Nanobody design against a Lactobacillaceae thiamine diphosphokinase

The target was thiamine diphosphokinase from Lactobacillaceae, the enzyme that converts thiamine to its diphosphate cofactor. The site was a patch of loops and short strand segments that mixed nonpolar side chains with a few charged ones.

Target sequence, possibly a single domain: MKHIGLMLGGPEELWPAQLASDIDAPITAWVGVDRGSLRLLERGITPVTAVGDYDSLKPAERHRVEHAVHDMRYAPPEKDDTDSELGLQVAFEDLRADAVTIFGATGGRLDHLLVNLFMMAEPRFKAYAPHIAVVDRQNLIRFFLPPAQLVWPRTGYPYIGFVNLTPVTDFSIRNAKYPLMPFASDYPVSWASNEFLGEQPIQILFSKGIIAGIYSKD

Starting nanobody (VHH): QVQLQESGGGLVQAGGSLRLSCAASGYTFSILEMGWYRQAPGKEREFVAAITTDGKTYYADSVKGRFTISRDNAKNTVYLQMNSLKPEDTAVYYCAAQRQLGLVGLSYWGQGTQVTVSS

Structure prediction before any mutation:
């Protein structure tokens, strides 16, 4: 199993305490995006690939990344992709990842946050979405496709929220503190602040759509 | 604040039928999603049936074909017609109402009505 860490440029104060996998397959290689590449180097981690336009880096910082990272990729000016989307594509398509954990996706500009979350709904990334986690200091986000999924509790995360990234049909939440009877929505809804019933998984059911499950803590 | 009052529970022999009713008050009934859950002794509360505001119905696999949910918006009432009852249907049946606003705490529950199916 090839598990790649994707480090985006979000502020370090919002990183989780450990840059680690949420599954029993450790991160074996890193892709850095913009300032995320420099921050990996500062932690003694050399990414196998760096991606971006590097606009946020001072000349000396950019020089350090260019000398340390063998596979440097520069965002083409004519492409509509964000650097985050290019990094994700490199991880799955070029590096053939089986799983990707994204760090540094939160904090700063909210329009960047929304890109980082909503890119999972793009047709090119939809099949990868179940193999992606997004992690910060307070949150672990996983993504689910129909028809039915088990959502397991995670130590340290007392809350679980669900958000539809696309229109959803027949969305139900079962075996949760706050169950949801079947619901259809053409617009985004956040079913926030749900809780697990002990060690039992929550079951979500839906006919169409993409659901983000957001584990959180205060 | 939604208030829910169940009625129609009781003792019935296996193969028999029973009709549960749930009268709702304290909110606009036509915008509530309505449903039924049940809880057998020593087991978790489980979903039975739901009916949306536009009349779509949903059933747990264990009751499909035997139970029918319906609503009468003029009477602010939801019904559960239970046919071909089995001993495993024995439980306290709870009426539920939900307003789908995305935040927790908008679910409402009745006090429950006992259904007992003897063999």
């Amino acid at each position: 199993m090839k598990h790649i860490g994707l480090m985006l440029g979000g502020p370090e104060e919002l990183w989780p305490a450990q840059l680690a996998s949420d599954i029993d397959a450790p991160i074996t290689a890193w892709v850095g995006v913009d300032r995320g590449s420099l921050r990996l180097l500062e932690r003694g981690i050399t990414p196998v690939t760096a991606v971006g336009d590097y606009d946020s880096l001072k000349p000396a910082e950019r020089h350090r990344v260019e000398h340390a990272v063998h596979d440097m990729r520069y965002a083409p000016p004519e492409k509509d992709d964000t650097d985050s989307e290019l990094g994700l594509q490199v991880a799955f398509e070029d590096l053939r990842a089986d799983a990707v954990t994204i760090f540094g996706a939160t904090g700063g500009r909210l329009d960047h946050l929304l890109v980082n979350l909503f890119m999972m709904a793009e047709p090119r990334f939809k099949a990868y979405a179940p193999h992606i986690a997004v992690v910060d200091r307070q949150n672990l986000i996983r993504f689910f496709l129909p028809p039915a999924q088990l959502v397991w509790p995670r130590t340290g995360y007392p809350y679980i929220g669900f958000v539809n990234l696309t229109p959803v049909t027949d969305f139900s939440i079962r075996n949760a503190k706050y169950p949801l009877m079947p619901f259809a929505s053409d617009y985004p809804v956040s079913w926030a602040s749900n809780e697990f019933l002990g060690e039992q998984p929550i079951q979500i059911l839906f006919s169409k759509g993409i659901i983000a499950g957001i584990y959180s803590k205060d | 604040q939604v208030q829910l009052q169940e009625s129609g529970g009781g003792l019935v022999q296996a193969g028999g039928s029973l009709r549960l009713s749930c009268a709702a008050s304290g909110y606009t009934f036509s915008i509530l999603e309505m449903g039924w859950y049940r809880q057998a002794p020593g087991k978790e509360r489980e979903f039975v049936a739901a009916i949306t505001t536009d009349g779509k119905t949903y059933y747990a696999d264990s009751v499909k074909g035997r139970f029918t949910i319906s609503r009468d918006n003029a009477k602010n009432t939801v019904y559960l017609q239970m046919n071909s009852l089995k001993p495993e249907d024995t439980a306290v049946y709870y009426c539920a109402a939900q307003r789908q606003l995305g935040l927790v705490g908008l679910s409402y529950w009745g006090q429950g009505t006992q259904v007992t199916v003897s063999s």

All structures and outcomes here were computed, and none was measured in the lab. Numbering is sequential along each chain rather than by an antibody scheme, and every residue mentioned from 170 upward belongs to the target.

In the starting model, the binder's CDR3 residue Q98 lay against target L180 and M181 and hydrogen-bonded to the M181 backbone, while Q100 rested on F183. From CDR2, A50 met M181, and Y58 hydrogen-bonded to D170 and leaned on P182. Framework residues Y37, F47 and W109 together covered target R174, P179, M181 and P182.

1. Q100M/G102Y, both in CDR3, was predicted to diminish binding. Q100 had rested on target F183, and G102 had grazed V189 and S190. The variant could not be placed reliably, so the loss of the amide and the bulk of the tyrosine both remained possible causes.

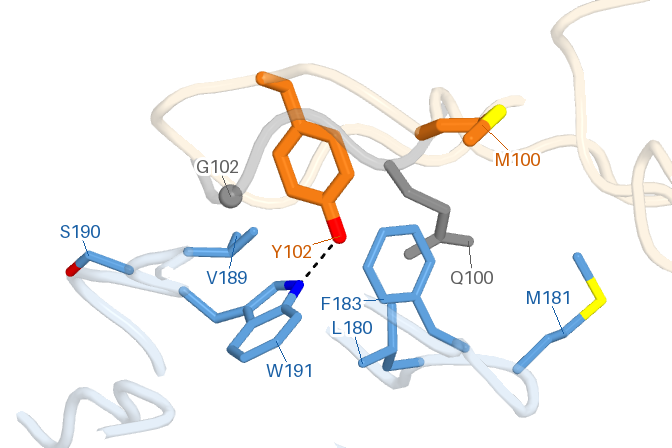
Q100M/G102Y near target F183, V189 and S190, with old side chains in gray, new ones in orange and target residues in blue. The close-ups each come from a single predicted structure, whose polar contacts are dashed; only those that persist from model to model count as bonds in the text.

2. E33P, in CDR1, was predicted to be deleterious. The glutamate had only brushed target M181 and P182. Proline removes a charge and restricts the backbone, but with no dependable model of the new complex, the contacts did not explain the loss.

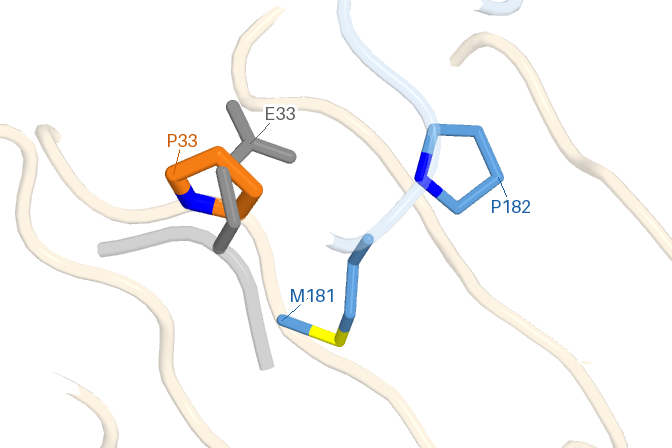
E33P beside target M181 and P182.

3. With Y58W/Q100L, predicted affinity fell. Tryptophan lacks the tyrosine hydroxyl, so it may have cost CDR2 its hydrogen bond to target D170, while leucine changed the CDR3 partner of F183. The binding mode was uncertain, and neither swap could be blamed alone.

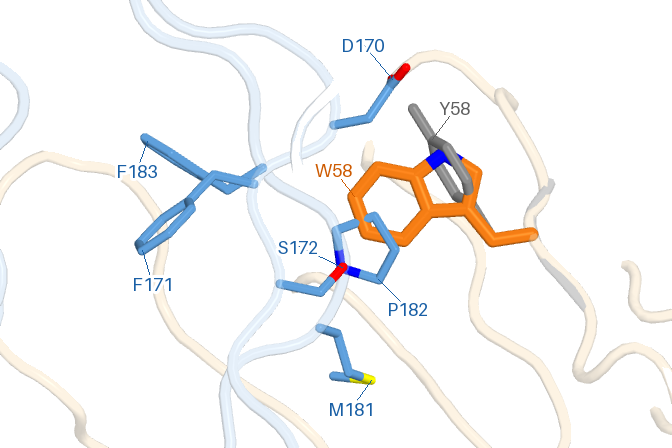
Y58W, laid onto the earlier pose, near target D170 and P182.

4. T53S/Q100D gave a predicted loss. T53 in CDR2 had made no consistent target contact. Aspartate at 100 plausibly made a poor neighbor for the F183 ring, being short and charged, though no trustworthy pose emerged to check this.

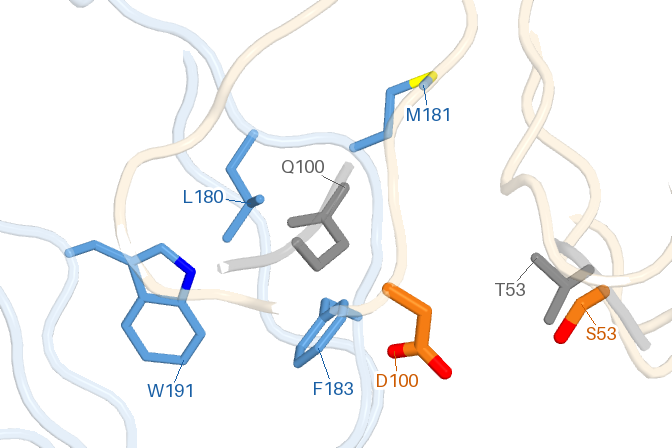
T53S/Q100D, with target L180, M181, F183 and W191.

5. Y58L/Q98W/V104Y was predicted to destabilize the complex. V104 had no regular partner, but Y58 and Q98 had hydrogen-bonded to target D170 and the M181 backbone, respectively. Replacing both was a likely liability, although the new geometry stayed unresolved.

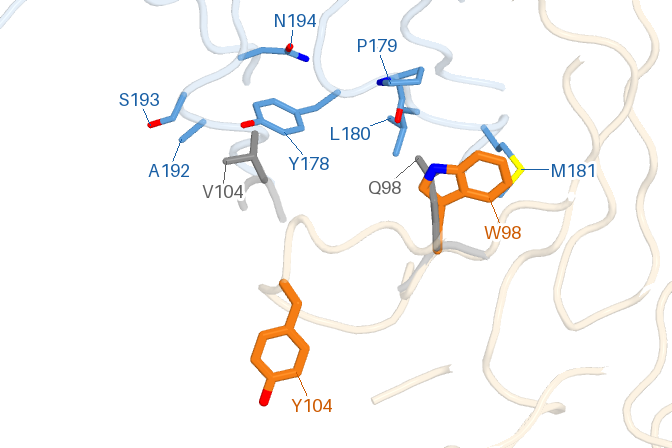
Q98W and V104Y, superimposed on the earlier pose, with target Y178, L180, M181 and A192.

6. V104A, in CDR3, was predicted to diminish binding. The valine had no persistent contact to lose, and the variant did not dock convincingly, so the interface offered no explanation.

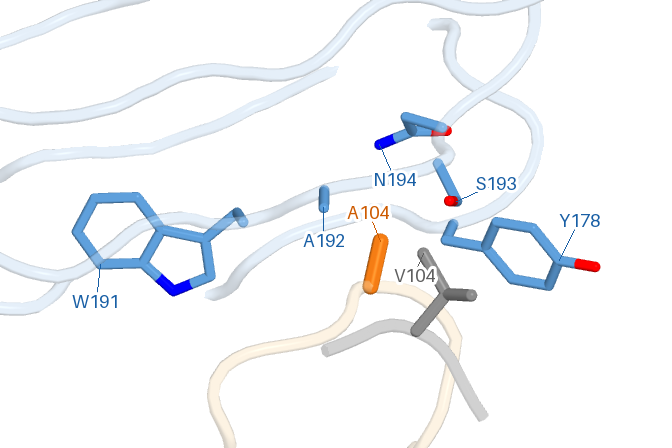
V104A near target Y178, W191 and A192.

7. E33A/A96V/Q98Y lowered predicted affinity. E33 and A96 had been marginal neighbors of target M181, whereas Q98 had bonded to its backbone. A tyrosine ring would struggle to mimic that flexible amide, but three swaps and an unsettled pose left the cause open.

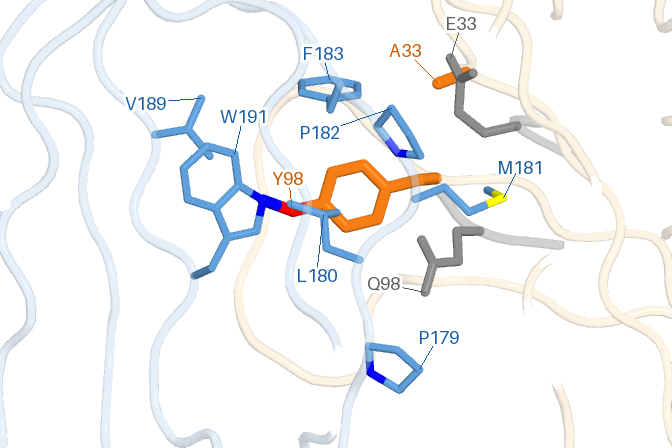
E33A and Q98Y around target L180, M181 and P182.

8. E33I/L103Q was predicted to be deleterious. Both original residues had made only glancing contacts, E33 with target M181 and P182, and L103 with S190 and A192. No reliable arrangement was found to explain the result, and the starting design remained the baseline.

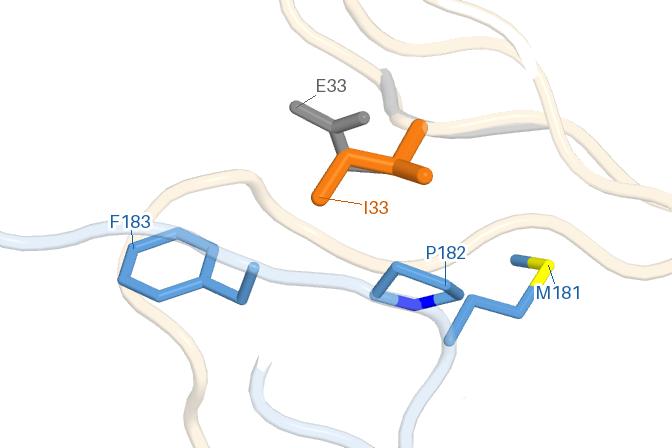
E33I next to target M181, P182 and F183.

9. E33P/L103G was predicted to boost binding and became the baseline. P33 only brushed target M181, but G103 formed backbone-to-backbone hydrogen bonds with S190 and A192, which leucine had merely skimmed. Since E33P alone had lost in round 2, the gain probably depended on this closer approach of CDR3, though L103G was never tried by itself.

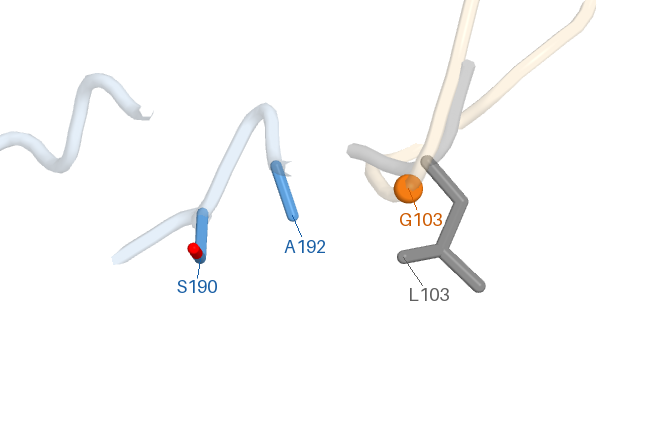
L103G alongside target S190 and A192.

10. G102P/G103R/G105F was predicted to be neutral and was not kept. P102 settled against target Y187, F105 turned a faint contact into packing with Y178, L180 and W191, and Q100 gained a hydrogen bond to the M181 backbone. R103, however, lost the bonds to S190 and A192, so the gains and losses may have cancelled.

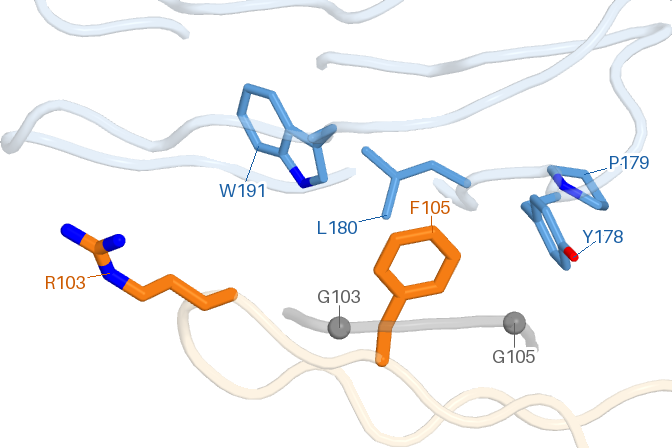
G103R and G105F, with the old binder laid onto the new pose, near target Y178, L180 and W191.

11. K56D/Q98E/G105I brought a large predicted loss. In the baseline, CDR2 residue K56 formed a salt bridge with target D170, which aspartate would be expected to repel. Glutamate at 98 also gave up the amide's hydrogen-bond donor near the M181 backbone, while G105 had only grazed Y178 and W191. Without a credible pose, these explanations remained inferences.

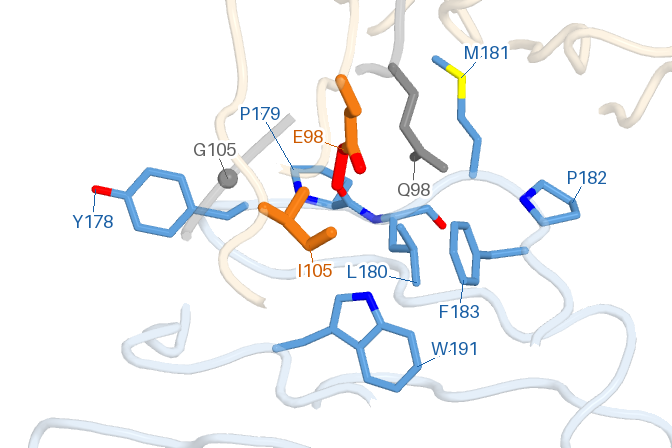
Q98E and G105I with target Y178, L180, M181 and W191.

12. A97D was predicted to be strongly deleterious. This alanine at the base of CDR3 had scarcely reached target M181, and the variant could not be positioned with confidence. A charge there may have disturbed the loop base or been costly to bury near the methionine.

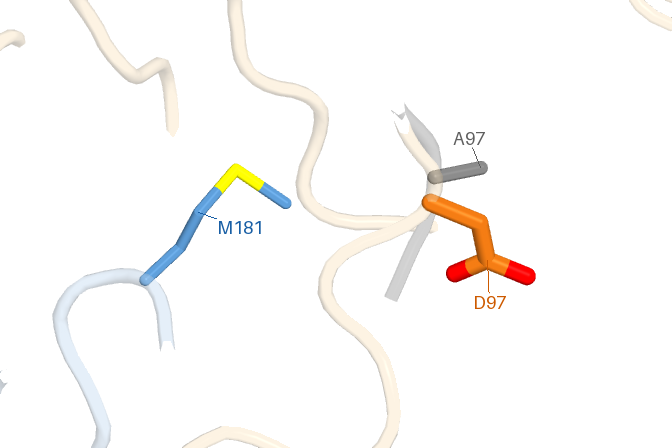
A97D, overlaid on the earlier pose, beside target M181.

13. With M34W/G102L, predicted affinity fell sharply. M34 in CDR1 had lightly touched target M181, and G102 had skimmed V189, S190 and W191. Both swaps added bulk, so crowding was possible, but no dependable complex was available to show it.

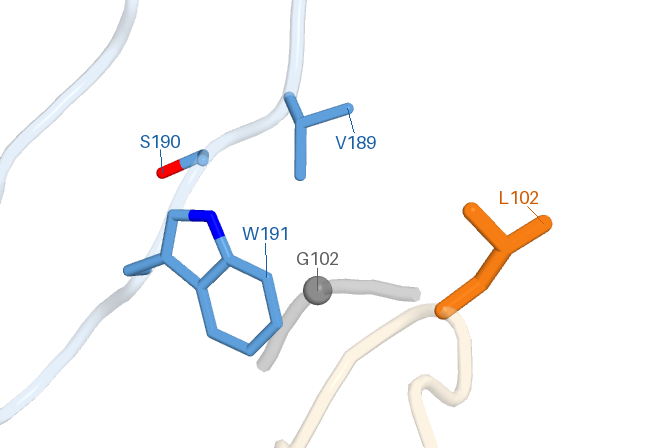
G102L, placed on the earlier pose, near target V189, S190 and W191.

14. Q98V/G102M was predicted to destabilize the complex severely. A valine side chain cannot make the Q98 hydrogen bond to target M181, and methionine replaced a flexible glycine near S190. The pose was again uncertain. Every round that replaced Q98 had lost, though always with other swaps present.

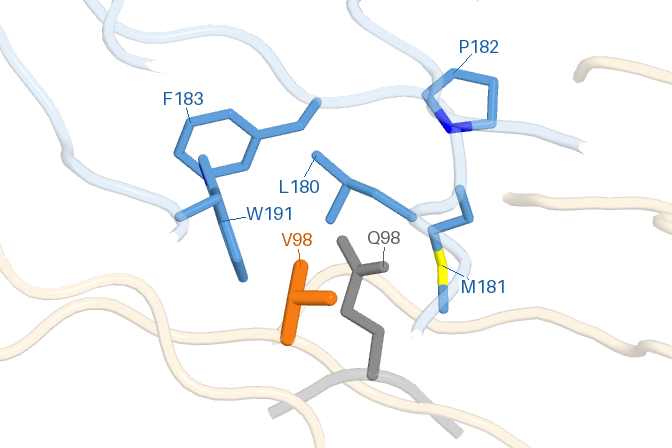
Q98V facing target L180 and M181.

15. G103A was predicted to diminish binding. The backbone hydrogen bonds to target S190 and A192 disappeared, leaving only a light touch on S190. This single swap suggested that the pairing mattered and that, in this version of the loop, even a methyl group could upset it.

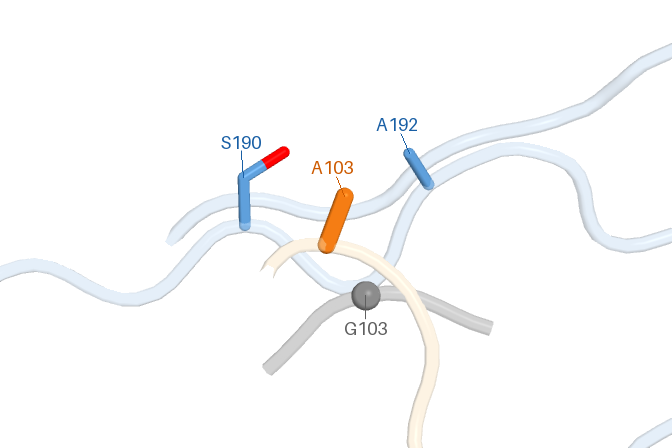
G103A next to target S190 and A192.

16. L101D, in CDR3, gave a predicted gain and joined the baseline. Leucine had grazed target V189 and W191, and aspartate grazed only V189. Neighboring Q100, however, gained packing against L180 and a hydrogen bond to the M181 backbone, so the benefit was probably indirect, through the way the loop sat.

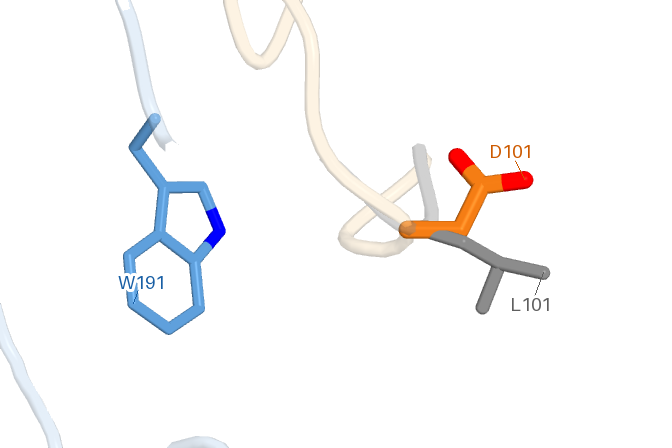
L101D near target W191.

17. M34T/G103L/G105P was predicted to stabilize the complex and was kept. P105 nestled against target P179, L180 and W191, where glycine had only brushed Y178 and P179. The restored L103 lost the S190 bond but kept the backbone bond to A192 and packed against that residue, so glycine was not essential in this context. T34, like M34, hardly touched M181. Binder F47, A50 and W109 lost their packing with P182, M181 and P179, respectively. Proline may have compensated by stiffening the loop and covering nonpolar surface, but no swap was isolated.

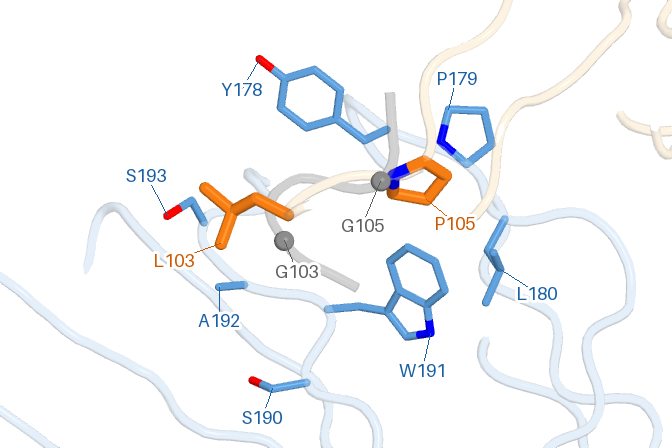
G103L and G105P with target P179, L180, W191 and A192.

The best design came from round 17. It carried E33P/M34T/L101D/G105P relative to the start, with position 103 back at leucine, and its predicted gain over the start was large, with a confidently modelled interface.

Final sequence: QVQLQESGGGLVQAGGSLRLSCAASGYTFSILPTGWYRQAPGKEREFVAAITTDGKTYYADSVKGRFTISRDNAKNTVYLQMNSLKPEDTAVYYCAAQRQDGLVPLSYWGQGTQVTVSS

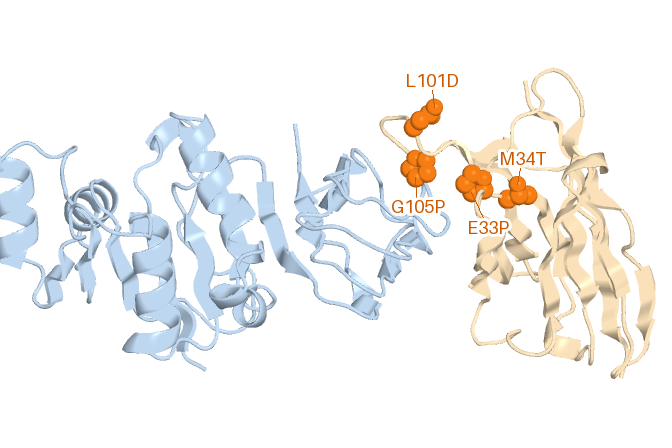
The whole final complex, with the target in pale blue, the binder in pale orange and side chains that differ from the start as orange spheres.

The predictions favored a binder that surrounded target M181 with nonpolar surface while hydrogen-bonding to the backbone of its loop. Binder P33 and Y37 lay against the methionine. Glutamine suited both 98 and 100, with Q98 bonding to the P179 and M181 backbone and Q100 bonding to M181 while contacting L180, F183 and W191. Target D170 was matched by a positive charge at 56 and a tyrosine at 58, and the F47 ring rested on R174.

Further along CDR3, the models favored a backbone at 103 that could pair with target A192, with the suitable side chain depending on the surrounding sequence. They also preferred aspartate over leucine at 101. In the best design, compact nonpolar residues at 104 and 105 covered target Y178, P179, L180 and W191.

The predictions argued against aspartate at 97 and trimming V104 to alanine. Less directly, since these swaps came in combinations, they argued against replacing Y58, Q98 or Q100, reversing the charge at 56, and putting large side chains at 102. Context mattered as well: E33P was a predicted loss alone, yet it was part of the best design.